# Mutating a nanobody against a Treponema HPt domain protein

The target is a histidine-containing phosphotransfer (HPt) domain-containing protein from Treponema.

Target sequence: MNVKDFYDQIDGDYDDVLERFGDESLVKRFALKFLSDDSFNALEKKINSRDVQEKFRAAHTFKGVCANLGFSRLFNYSSELTELFRAGRTDGETELFEKLRNQYALTVDSLKNLQLD

Starting nanobody binder, numbered sequentially rather than by an antibody scheme: EVQLVESGGGLVQPGGSLTLSCAASGSGVSKYFMAWYRQAPGKKRELVAGIDSDGETFYMDSVKGRFTISRDNAKNSVYLQMNSLRAEDTAVYYCAAIDLRKGGSIYWGQGTLVTVSS

Co-folded model of the target and the binder:
């Protein structure tokens, strides 16, 4: 599949990313760099932390990666976590993180298929 | 935070050559995808050339074989060698640093004007 089909599969914003980076092959290369990004794993390690500011910083970092790459669903879920932690709250974080984890797994699987092409 | 300053723009005849330089400060450039973009009047900004942290290069089709991007991490600088210049290469050229590991933030320089005219 091509990079536009990848964005359709994950319900991402291909047009925004293409305009931001200015080249389809660059969009593909930058999307594939997500496979080596550590910000999700950093967030996962912090989700059980008692330090809500550490959770906030990890969620905010991951949200920014998703925003720049046009991964709209990941951005939305991580934005919800970011705002929860910004407010110093953790109620409901487990359900929100599980939604994020499920979408992350889908996105990674789709990227692996893009990489094989 | 990285700050970028371009230099080397100017007026050049068709078929001529020009070297653009991009000096960075505030942090080193070794970790960024470094790129040159250009914007001609009335047109969208477009990628001209890029070089990632491992040295792999990218070029738009119209500049392949004429332009060469390079980086010198020790001098904290990125260069664009432009040969066989054409009128359609006339634009403001921008250096960009793209941090794919910190949310893909793009840091822009101020731009340098290249005019290719007789």
């Amino acid at each position: 599949m091509n990079v536009k089909d990848f964005y359709d599969q994950i319900d991402g914003d291909y047009d925004d990313v293409l305009e931001r980076f200015g080249d389809e092959s660059l969009v593909k290369r930058f999307a594939l760099k997500f496979l080596s990004d550590d910000s999700f794993n950093a967030l996962e390690k912090k989700i059980n932390s008692r330090d809500v500011q550490e959770k906030f910083r990890a969620a905010h970092t991951f949200k920014g990666v998703c925003a720049n790459l046009g991964f709209s669903r990941l951005f939305n879920y991580s934005s919800e976590l970011t705002e929860l932690f910004r407010a110093g709250r953790t109620d409901g974080e487990t359900e929100l993180f599980e939604k994020l984890r499920n979408q992350y797994a889908l996105t990674v699987d789709s990227l692996k298929n893009l990489q094989l092409d | 935070e990285v700050q970028l300053v371009e230099s080397g723009g100017g007026l050049v005849q068709p078929g001529g050559s020009l070297t653009l330089s991009c000096a960075a400060s505030g942090s080193g450039v070794s970790k960024y995808f470094m790129a040159w973009y250009r914007q001609a009047p009335g047109k969208k900004r477009e990628l001209v050339a890029g070089i990632d942290s491992d040295g792999e290069t990218f070029y738009m089709d119209s500049v392949k074989g004429r332009f060469t991007i390079s980086r010198d991490n020790a001098k904290n600088s990125v260069y664009l060698q432009m040969n066989s210049l054409r009128a359609e290469d006339t634009a403001v050229y921008y250096c960009a640093a793209i941090d794919l590991r910190k949310g893909g933030s793009i840091y822009w320089g101020q731009g340098t004007l290249v005019t290719v005219s007789s």

All structures and binding effects here are computed, and would need experiments to confirm them.

## Step 1: phenylalanine 33 to leucine, glycine 103 to threonine, glycine 104 to histidine

The starting binder is our first reference, the best design so far. Its Phe33 rests on target Leu26 and Phe30, its Gly103 backbone hydrogen-bonds to target Asn68, and its Gly104 grazes that same residue.

Predicted affinity falls below the reference. The variant cannot be placed reliably on the target, and no single mutation can be blamed.

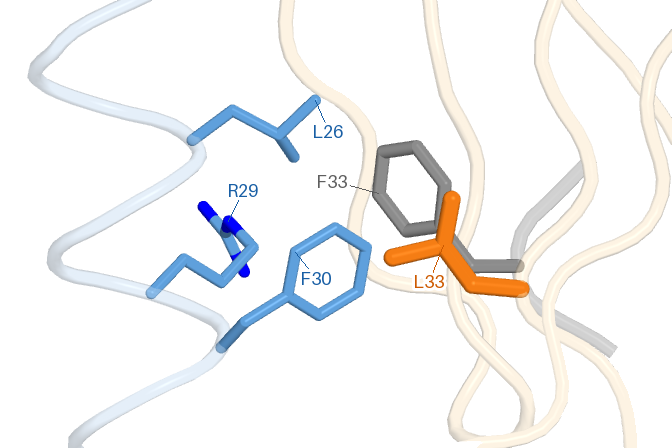
Phenylalanine 33 to leucine near target Leu26, Arg29 and Phe30, with the old side chain gray, the new one orange and target residues blue. The close-ups each come from a single predicted structure, whose polar contacts are dashed; the text follows the consensus of the predictions, so the two can differ.

## Step 2: aspartate 52 to proline, isoleucine 106 to tryptophan

Binder Asp52 forms a salt bridge with target Arg29, while Ile106 lies against target Arg20 and Phe21.

In predicted binding, the advantage goes to the reference. No dependable binding geometry emerges. Losing the charge or adding a bulky ring could each be responsible.

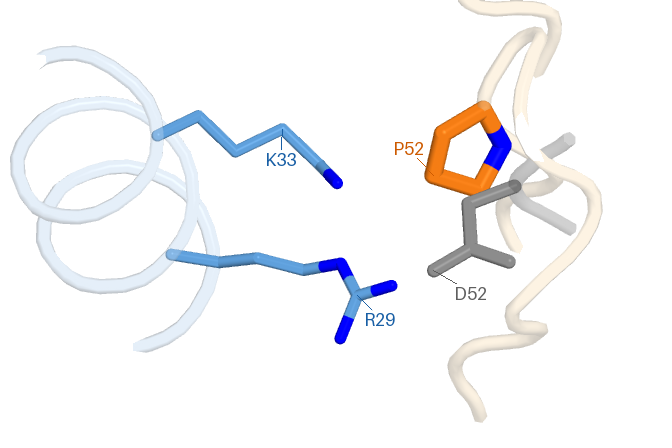
Aspartate 52 to proline, beside target Arg29 and Lys33.

## Step 3: glutamate 56 to aspartate, lysine 102 to proline, glycine 103 to lysine

Binder Glu56 also pairs with target Arg29. Lys102 has no lasting contact, and Gly103 makes the backbone bond to target Asn68.

Swapping in these residues is expected to leave a weaker binder. Its placement is uncertain, but adding proline and removing the neighboring glycine may distort the binder's CDR3 loop.

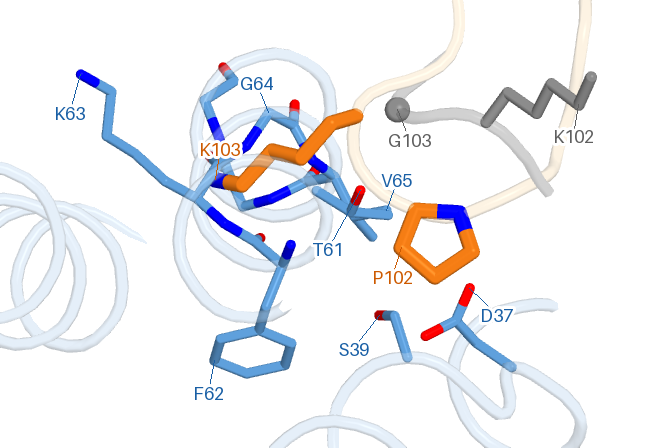
Glycine 103 to lysine and lysine 102 to proline, overlaid on the reference pose near target Asp37 and Val65.

## Step 4: phenylalanine 33 to alanine

This mutation removes the binder ring that meets target Leu26 and Phe30.

When it enters the reference, modelled binding weakens. Although the new contacts are unresolved, the lone mutation suggests that a methyl group covers too little of this hydrophobic patch.

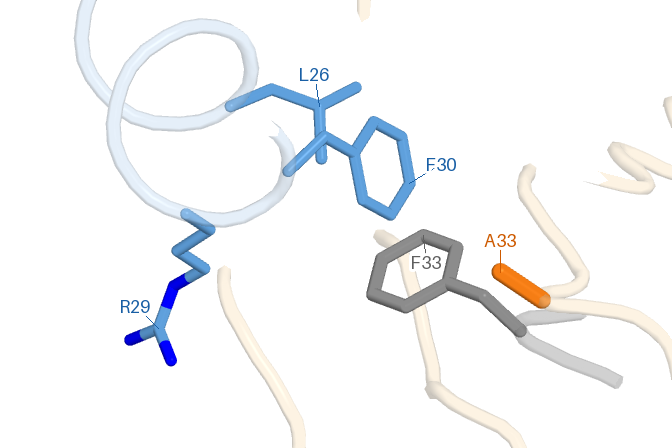
Phenylalanine 33 to alanine, facing target Leu26, Arg29 and Phe30.

## Step 5: leucine 100 to proline

Leu100, in the binder's CDR3, lies against target Phe30 and Lys33.

With this mutation, the binder is predicted to bind more strongly, and it becomes the reference.

Pro100 keeps only the Lys33 contact, but the interface shifts around it. Binder Phe33 now reaches target Arg29, the Gly104 backbone hydrogen-bonds to target Arg20, and Ser105 bonds to target Asn68. Meanwhile, binder Phe58 leaves Arg29 and Gly103 loses its bond to Asn68. Proline restricts backbone rotation, so it may favor a loop shape that fits better overall.

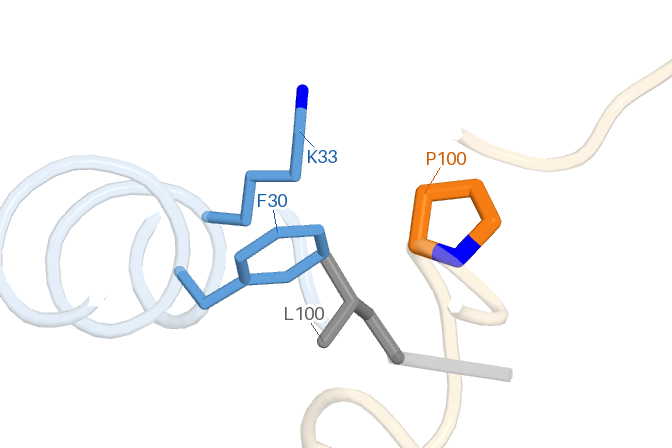
Leucine 100 to proline, beside target Phe30 and Lys33.

## Step 6: aspartate 52 to asparagine

Binder Asp52, still paired with target Arg29, becomes a neutral residue of nearly the same shape.

Predicted affinity drops far below the reference, and no reliable pose is found. Because size hardly changes, the negative charge facing the arginine is probably what matters.

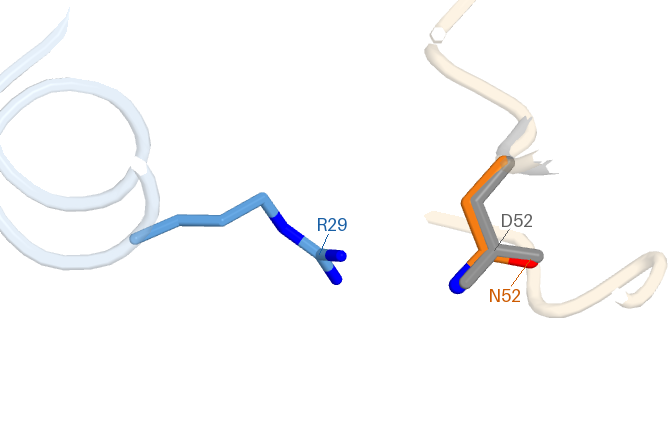
Aspartate 52 to asparagine, overlaid on the reference pose beside target Arg29.

## Step 7: phenylalanine 33 to tryptophan, isoleucine 98 to tryptophan

Binder Phe33 touches target Leu26, Arg29 and Phe30, and Ile98 sits against target Phe21 and Phe30.

The computed comparison heavily favors the reference. The variant has no trustworthy placement. Both positions meet target Phe30, so two larger rings may crowd the same patch.

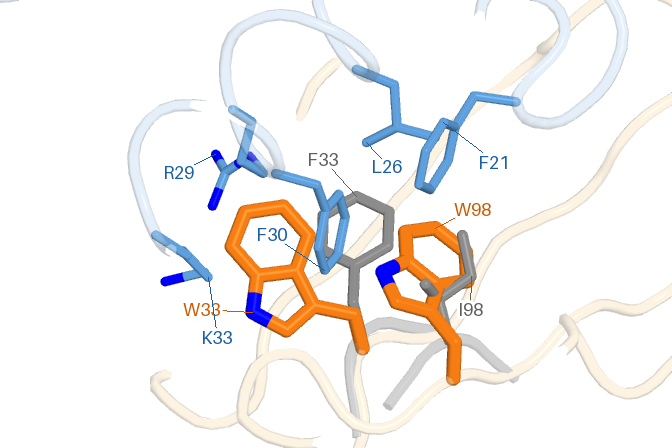
Phenylalanine 33 and isoleucine 98 to tryptophan, overlaid on the reference pose near target Phe21, Leu26 and Phe30.

## Step 8: glycine 55 to arginine, arginine 101 to glycine, serine 105 to leucine

Binder Gly55 and Arg101 have no persistent partners, while Ser105 hydrogen-bonds to target Asn68.

Swapping in all three gives a stronger predicted binder, which becomes the reference.

Leu105 now packs against Asn68, Gly101 grazes target Asp37, and Arg55 makes no lasting contact. Binder Pro100 also gains contact with target Phe30. Added packing may outweigh a hydrogen bond that water could readily replace, though the credit belongs to the mutations as a group.

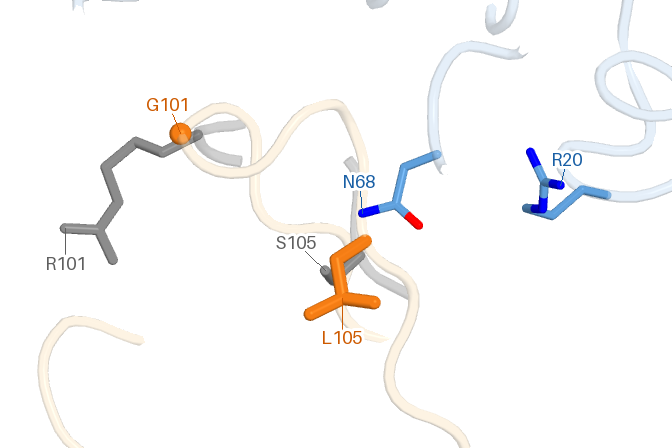
Serine 105 to leucine and arginine 101 to glycine, with target Arg20 and Asn68.

## Step 9: isoleucine 98 to leucine, glycine 103 to arginine, isoleucine 106 to tyrosine

Both binder isoleucines touch target Phe21, with Ile98 also meeting target Phe30 and Ile106 target Arg20. Gly103 skims target Phe21, Val65, Asn68 and Leu69.

When these mutations are introduced, modelled binding weakens greatly and the pose becomes uncertain. Arginine may not fit where glycine passes so close, but either isoleucine change could also disturb packing.

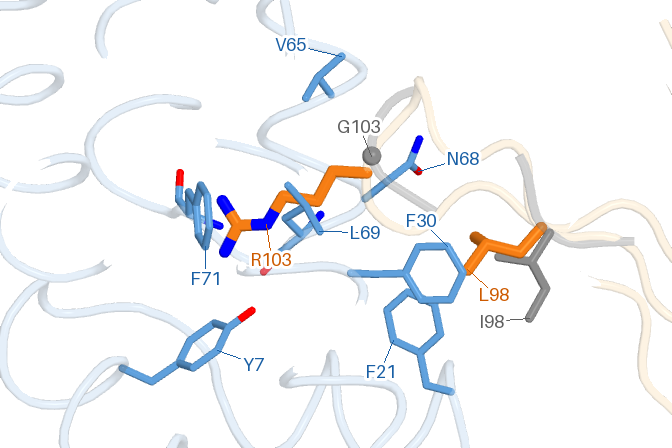
Glycine 103 to arginine and isoleucine 98 to leucine, overlaid on the reference pose near target Phe21, Phe30 and Asn68.

## Step 10: phenylalanine 33 to aspartate, glycine 101 to lysine

Binder Phe33 spans target Leu26, Arg29 and Phe30, while Gly101 only brushes target Asp37.

So mutated, the binder is expected to bind less strongly. Asp33 retains only Phe30, Lys101 grazes target Asp37 and Val65, and binder Ile98 loses target Phe21. Neither new charge forms a salt bridge, so there appears to be little to repay the lost hydrophobic packing.

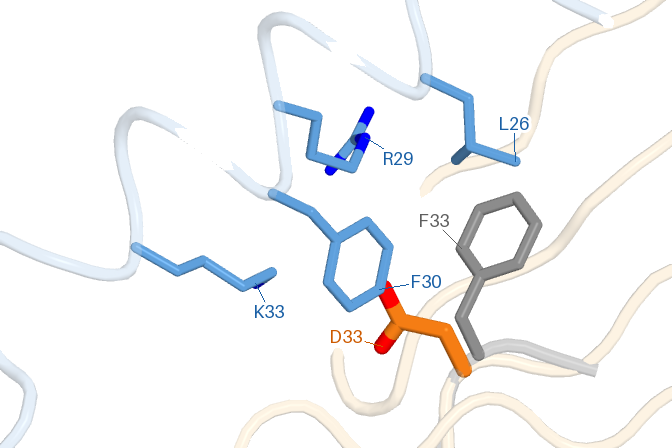
Phenylalanine 33 to aspartate, among target Leu26, Arg29, Phe30 and Lys33.

## Step 11: aspartate 99 to leucine, glycine 104 to leucine

Binder Asp99 lightly touches target Phe30. In this reference, Gly104 skims target Phe21, Phe30 and Asn68.

Predicted affinity is sharply diminished, with no convincing pose. Light contact need not mean spare room: the loop may depend on glycine's small size or unusual backbone angles.

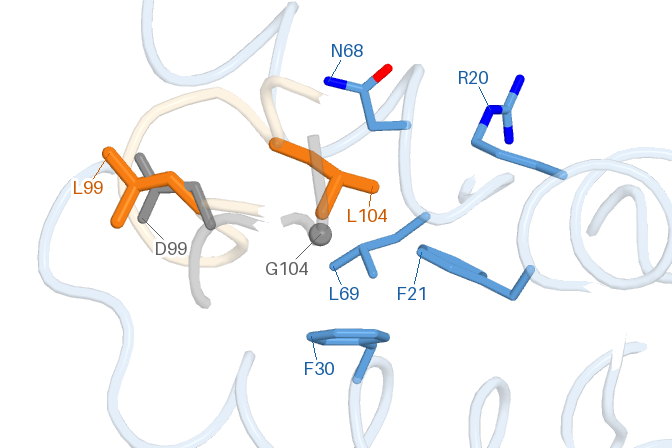
Glycine 104 and aspartate 99 to leucine, near target Phe21, Phe30 and Asn68.

## Step 12: lysine 31 to glycine, phenylalanine 58 to isoleucine

Binder Lys31 has no stable contact, and Phe58 now only brushes target Asp23 and Ser25.

In predicted binding, the advantage goes to the variant, which becomes the reference. Ile58 settles against target Leu26, while Gly31 remains without a partner. The branched side chain plausibly suits this hydrophobic spot better than the ring, although the two mutations are not separated here.

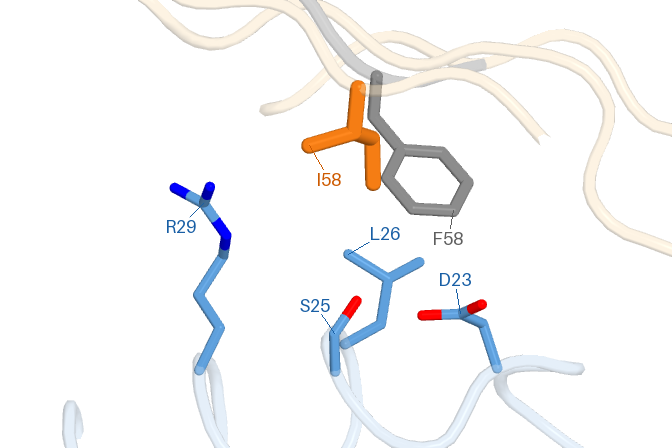
Phenylalanine 58 to isoleucine, near target Asp23, Ser25, Leu26 and Arg29.

## Step 13: phenylalanine 33 to arginine, aspartate 52 to threonine, glycine 103 to leucine

Binder Phe33 covers the patch around target Leu26, Asp52 pairs with target Arg29, and Gly103 skims the surface around target Asn68.

These swaps are predicted to leave a much weaker binder. It cannot be positioned with confidence. Losing the charge at 52 echoes step 6, and the added arginine might repel target Arg29.

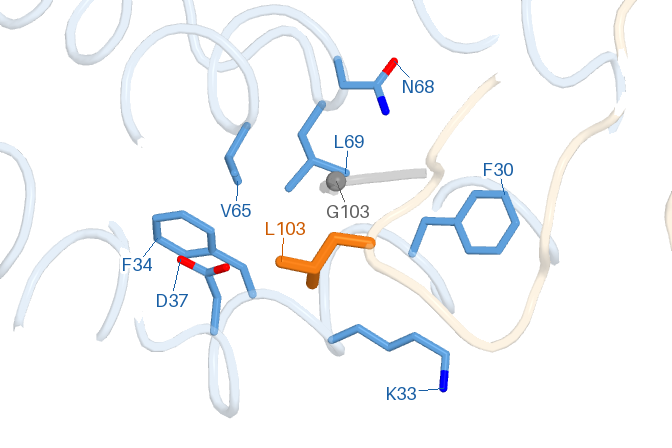
Glycine 103 to leucine, near target Phe30, Val65, Asn68 and Leu69.

## Step 14: glycine 101 to tyrosine, lysine 102 to methionine

Binder Gly101 grazes target Asp37, and the Lys102 backbone now hydrogen-bonds to target Asn68.

When this pair enters the reference, computed binding weakens. Met102 keeps the backbone bond and Tyr101 brushes target Ser36 and Asp37, so the contacts do not explain the loss.

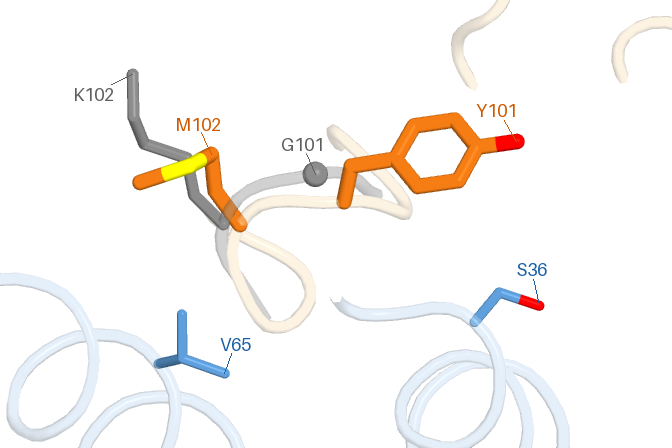
Lysine 102 to methionine and glycine 101 to tyrosine, with target Ser36 and Val65.

## Step 15: isoleucine 58 to valine, proline 100 to methionine, leucine 105 to serine

These binder residues rest on target Leu26, Phe30 and Asn68, respectively.

With all three mutated, the binder is expected to bind far less strongly. Val58 merely grazes target Ser25, Met100 meets target Phe30 and Lys33, and Ser105 hydrogen-bonds to Asn68 again. Binder Ile98 loses target Phe21, and Gly104 loses its backbone bond to target Arg20. Shorter side chains and a looser loop may together undo the earlier gains.

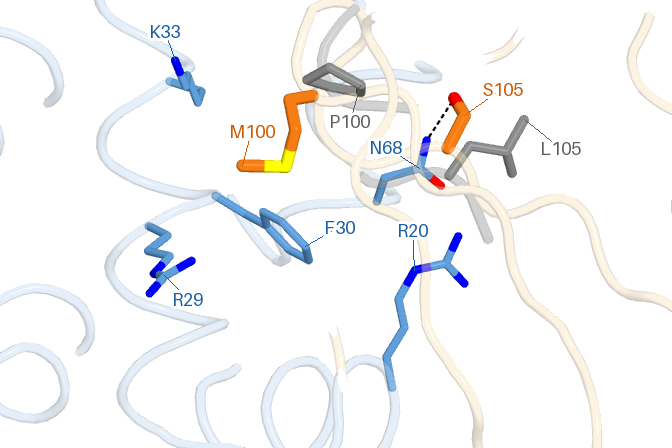
Proline 100 to methionine and leucine 105 to serine, near target Arg20, Phe30, Lys33 and Asn68.

## Step 16: lysine 102 to arginine

Binder Lys102 holds target Asn68 through its backbone.

Predicted affinity is about the same, and the reference stays. Arg102 keeps both the positive charge and the bond, as one might expect of a contact made by the main chain.

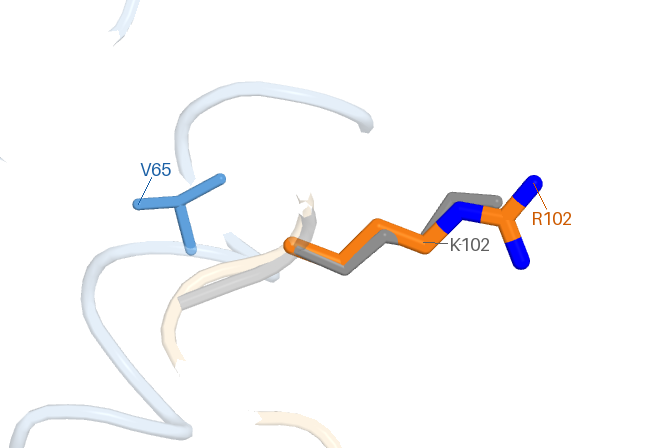
Lysine 102 to arginine, beside target Val65.

## Step 17: valine 29 to isoleucine, glycine 31 to lysine, lysine 102 to arginine

Binder Val29 and Gly31 lack steady partners, while Lys102 bonds to target Asn68.

The predicted comparison is essentially a tie, so the reference is kept. The backbone bond persists, and neither Ile29 nor Lys31 engages the target. Restoring Lys31 at no apparent cost hints that Ile58 drove the gain in step 12.

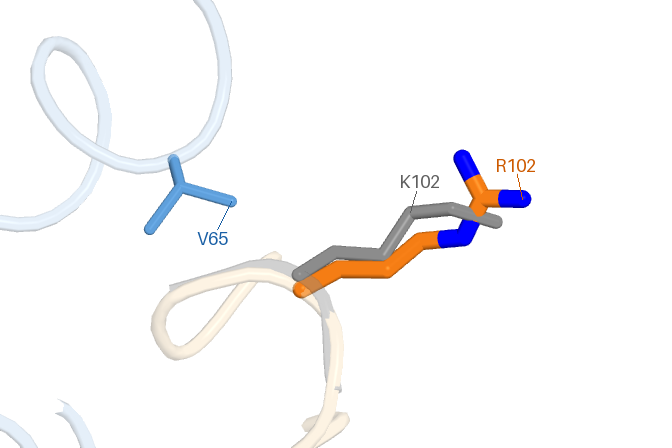
Lysine 102 to arginine in this variant, with target Val65.

## Step 18: aspartate 52 to threonine, proline 100 to alanine, glycine 104 to histidine

Binder Asp52 pairs with target Arg29, Pro100 rests on target Phe30, and the Gly104 backbone bonds to target Arg20.

Swapping in this set leaves a far weaker predicted binder, with no clear pose. Removing the charge may be enough, and the loop mutations could add to the loss.

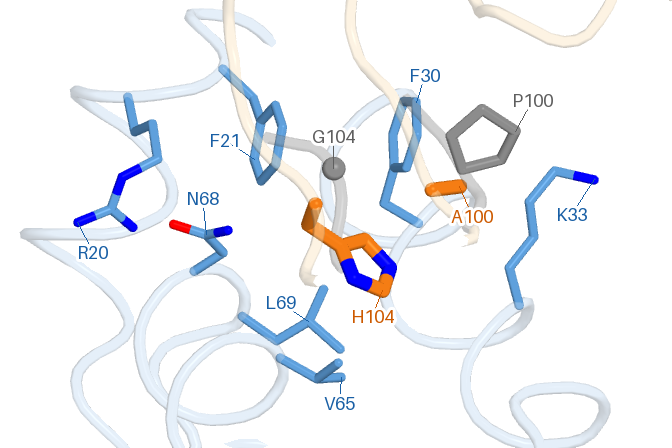
Glycine 104 to histidine and proline 100 to alanine, near target Arg20, Phe21 and Phe30.

## Step 19: phenylalanine 33 to methionine, glycine 103 to aspartate

Binder Phe33 covers target Leu26, Arg29 and Phe30. Gly103 passes close to target Arg20, Phe21, Val65, Asn68 and Leu69.

When both mutations are introduced, modelled binding is greatly weakened and the geometry is unresolved. Methionine lacks the flat ring, and aspartate may force a charge against a partly hydrophobic surface.

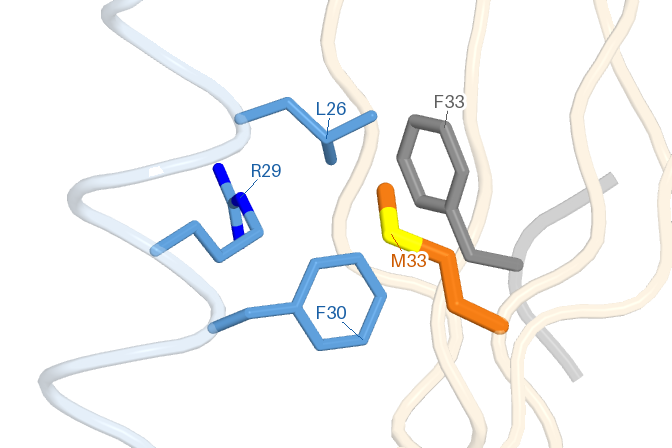
Phenylalanine 33 to methionine, facing target Leu26, Arg29 and Phe30.

## The resulting design

The best design is the reference from step 12, with a confidently modelled interface and far better predicted binding than the start. It carries lysine 31 to glycine, glycine 55 to arginine, phenylalanine 58 to isoleucine, leucine 100 to proline, arginine 101 to glycine and serine 105 to leucine.

Final sequence: EVQLVESGGGLVQPGGSLTLSCAASGSGVSGYFMAWYRQAPGKKRELVAGIDSDRETIYMDSVKGRFTISRDNAKNSVYLQMNSLRAEDTAVYYCAAIDPGKGGLIYWGQGTLVTVSS

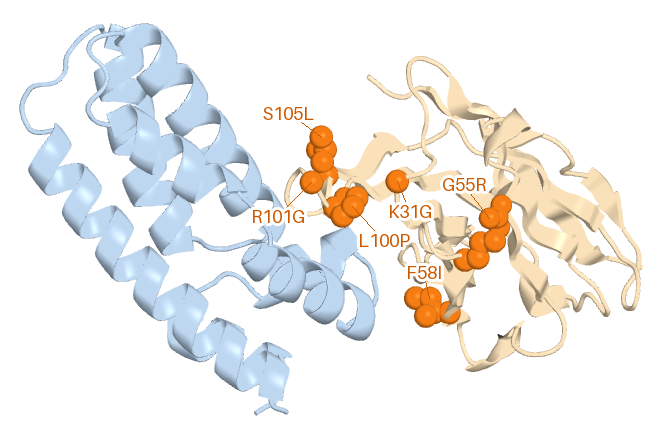
The whole final complex, with the target pale blue, the binder pale orange and side chains that differ from the start as orange spheres.

## What this target wants from a binder

The predictions favor hydrophobic cover for target Phe21, Leu26 and Phe30, supplied by binder Phe33, Ile58, Ile98, Pro100 and Ile106. The binder's framework contributes too, though it is never mutated here: Tyr37 packs against target Phe21 and hydrogen-bonds to its backbone, and Leu47 meets target Asp23 and Leu26. Beside this patch, target Arg29 calls for a negative charge at binder position 52.

In CDR3, the predictions favor proline at 100, glycines at 103 and 104 and, less certainly, leucine at 105 against target Asn68. The backbone at binder positions 102 and 104 bonds to target Asn68 and Arg20, respectively. Lysine and arginine serve about equally at 102, and positions 29 and 31 tolerate the changes tried.

The clearest things to avoid are neutralizing binder Asp52 and stripping the ring from Phe33. Every variant that replaces Ile98, Gly103, Gly104 or Ile106 also loses predicted affinity, but those mutations always come with others, so their individual costs remain uncertain.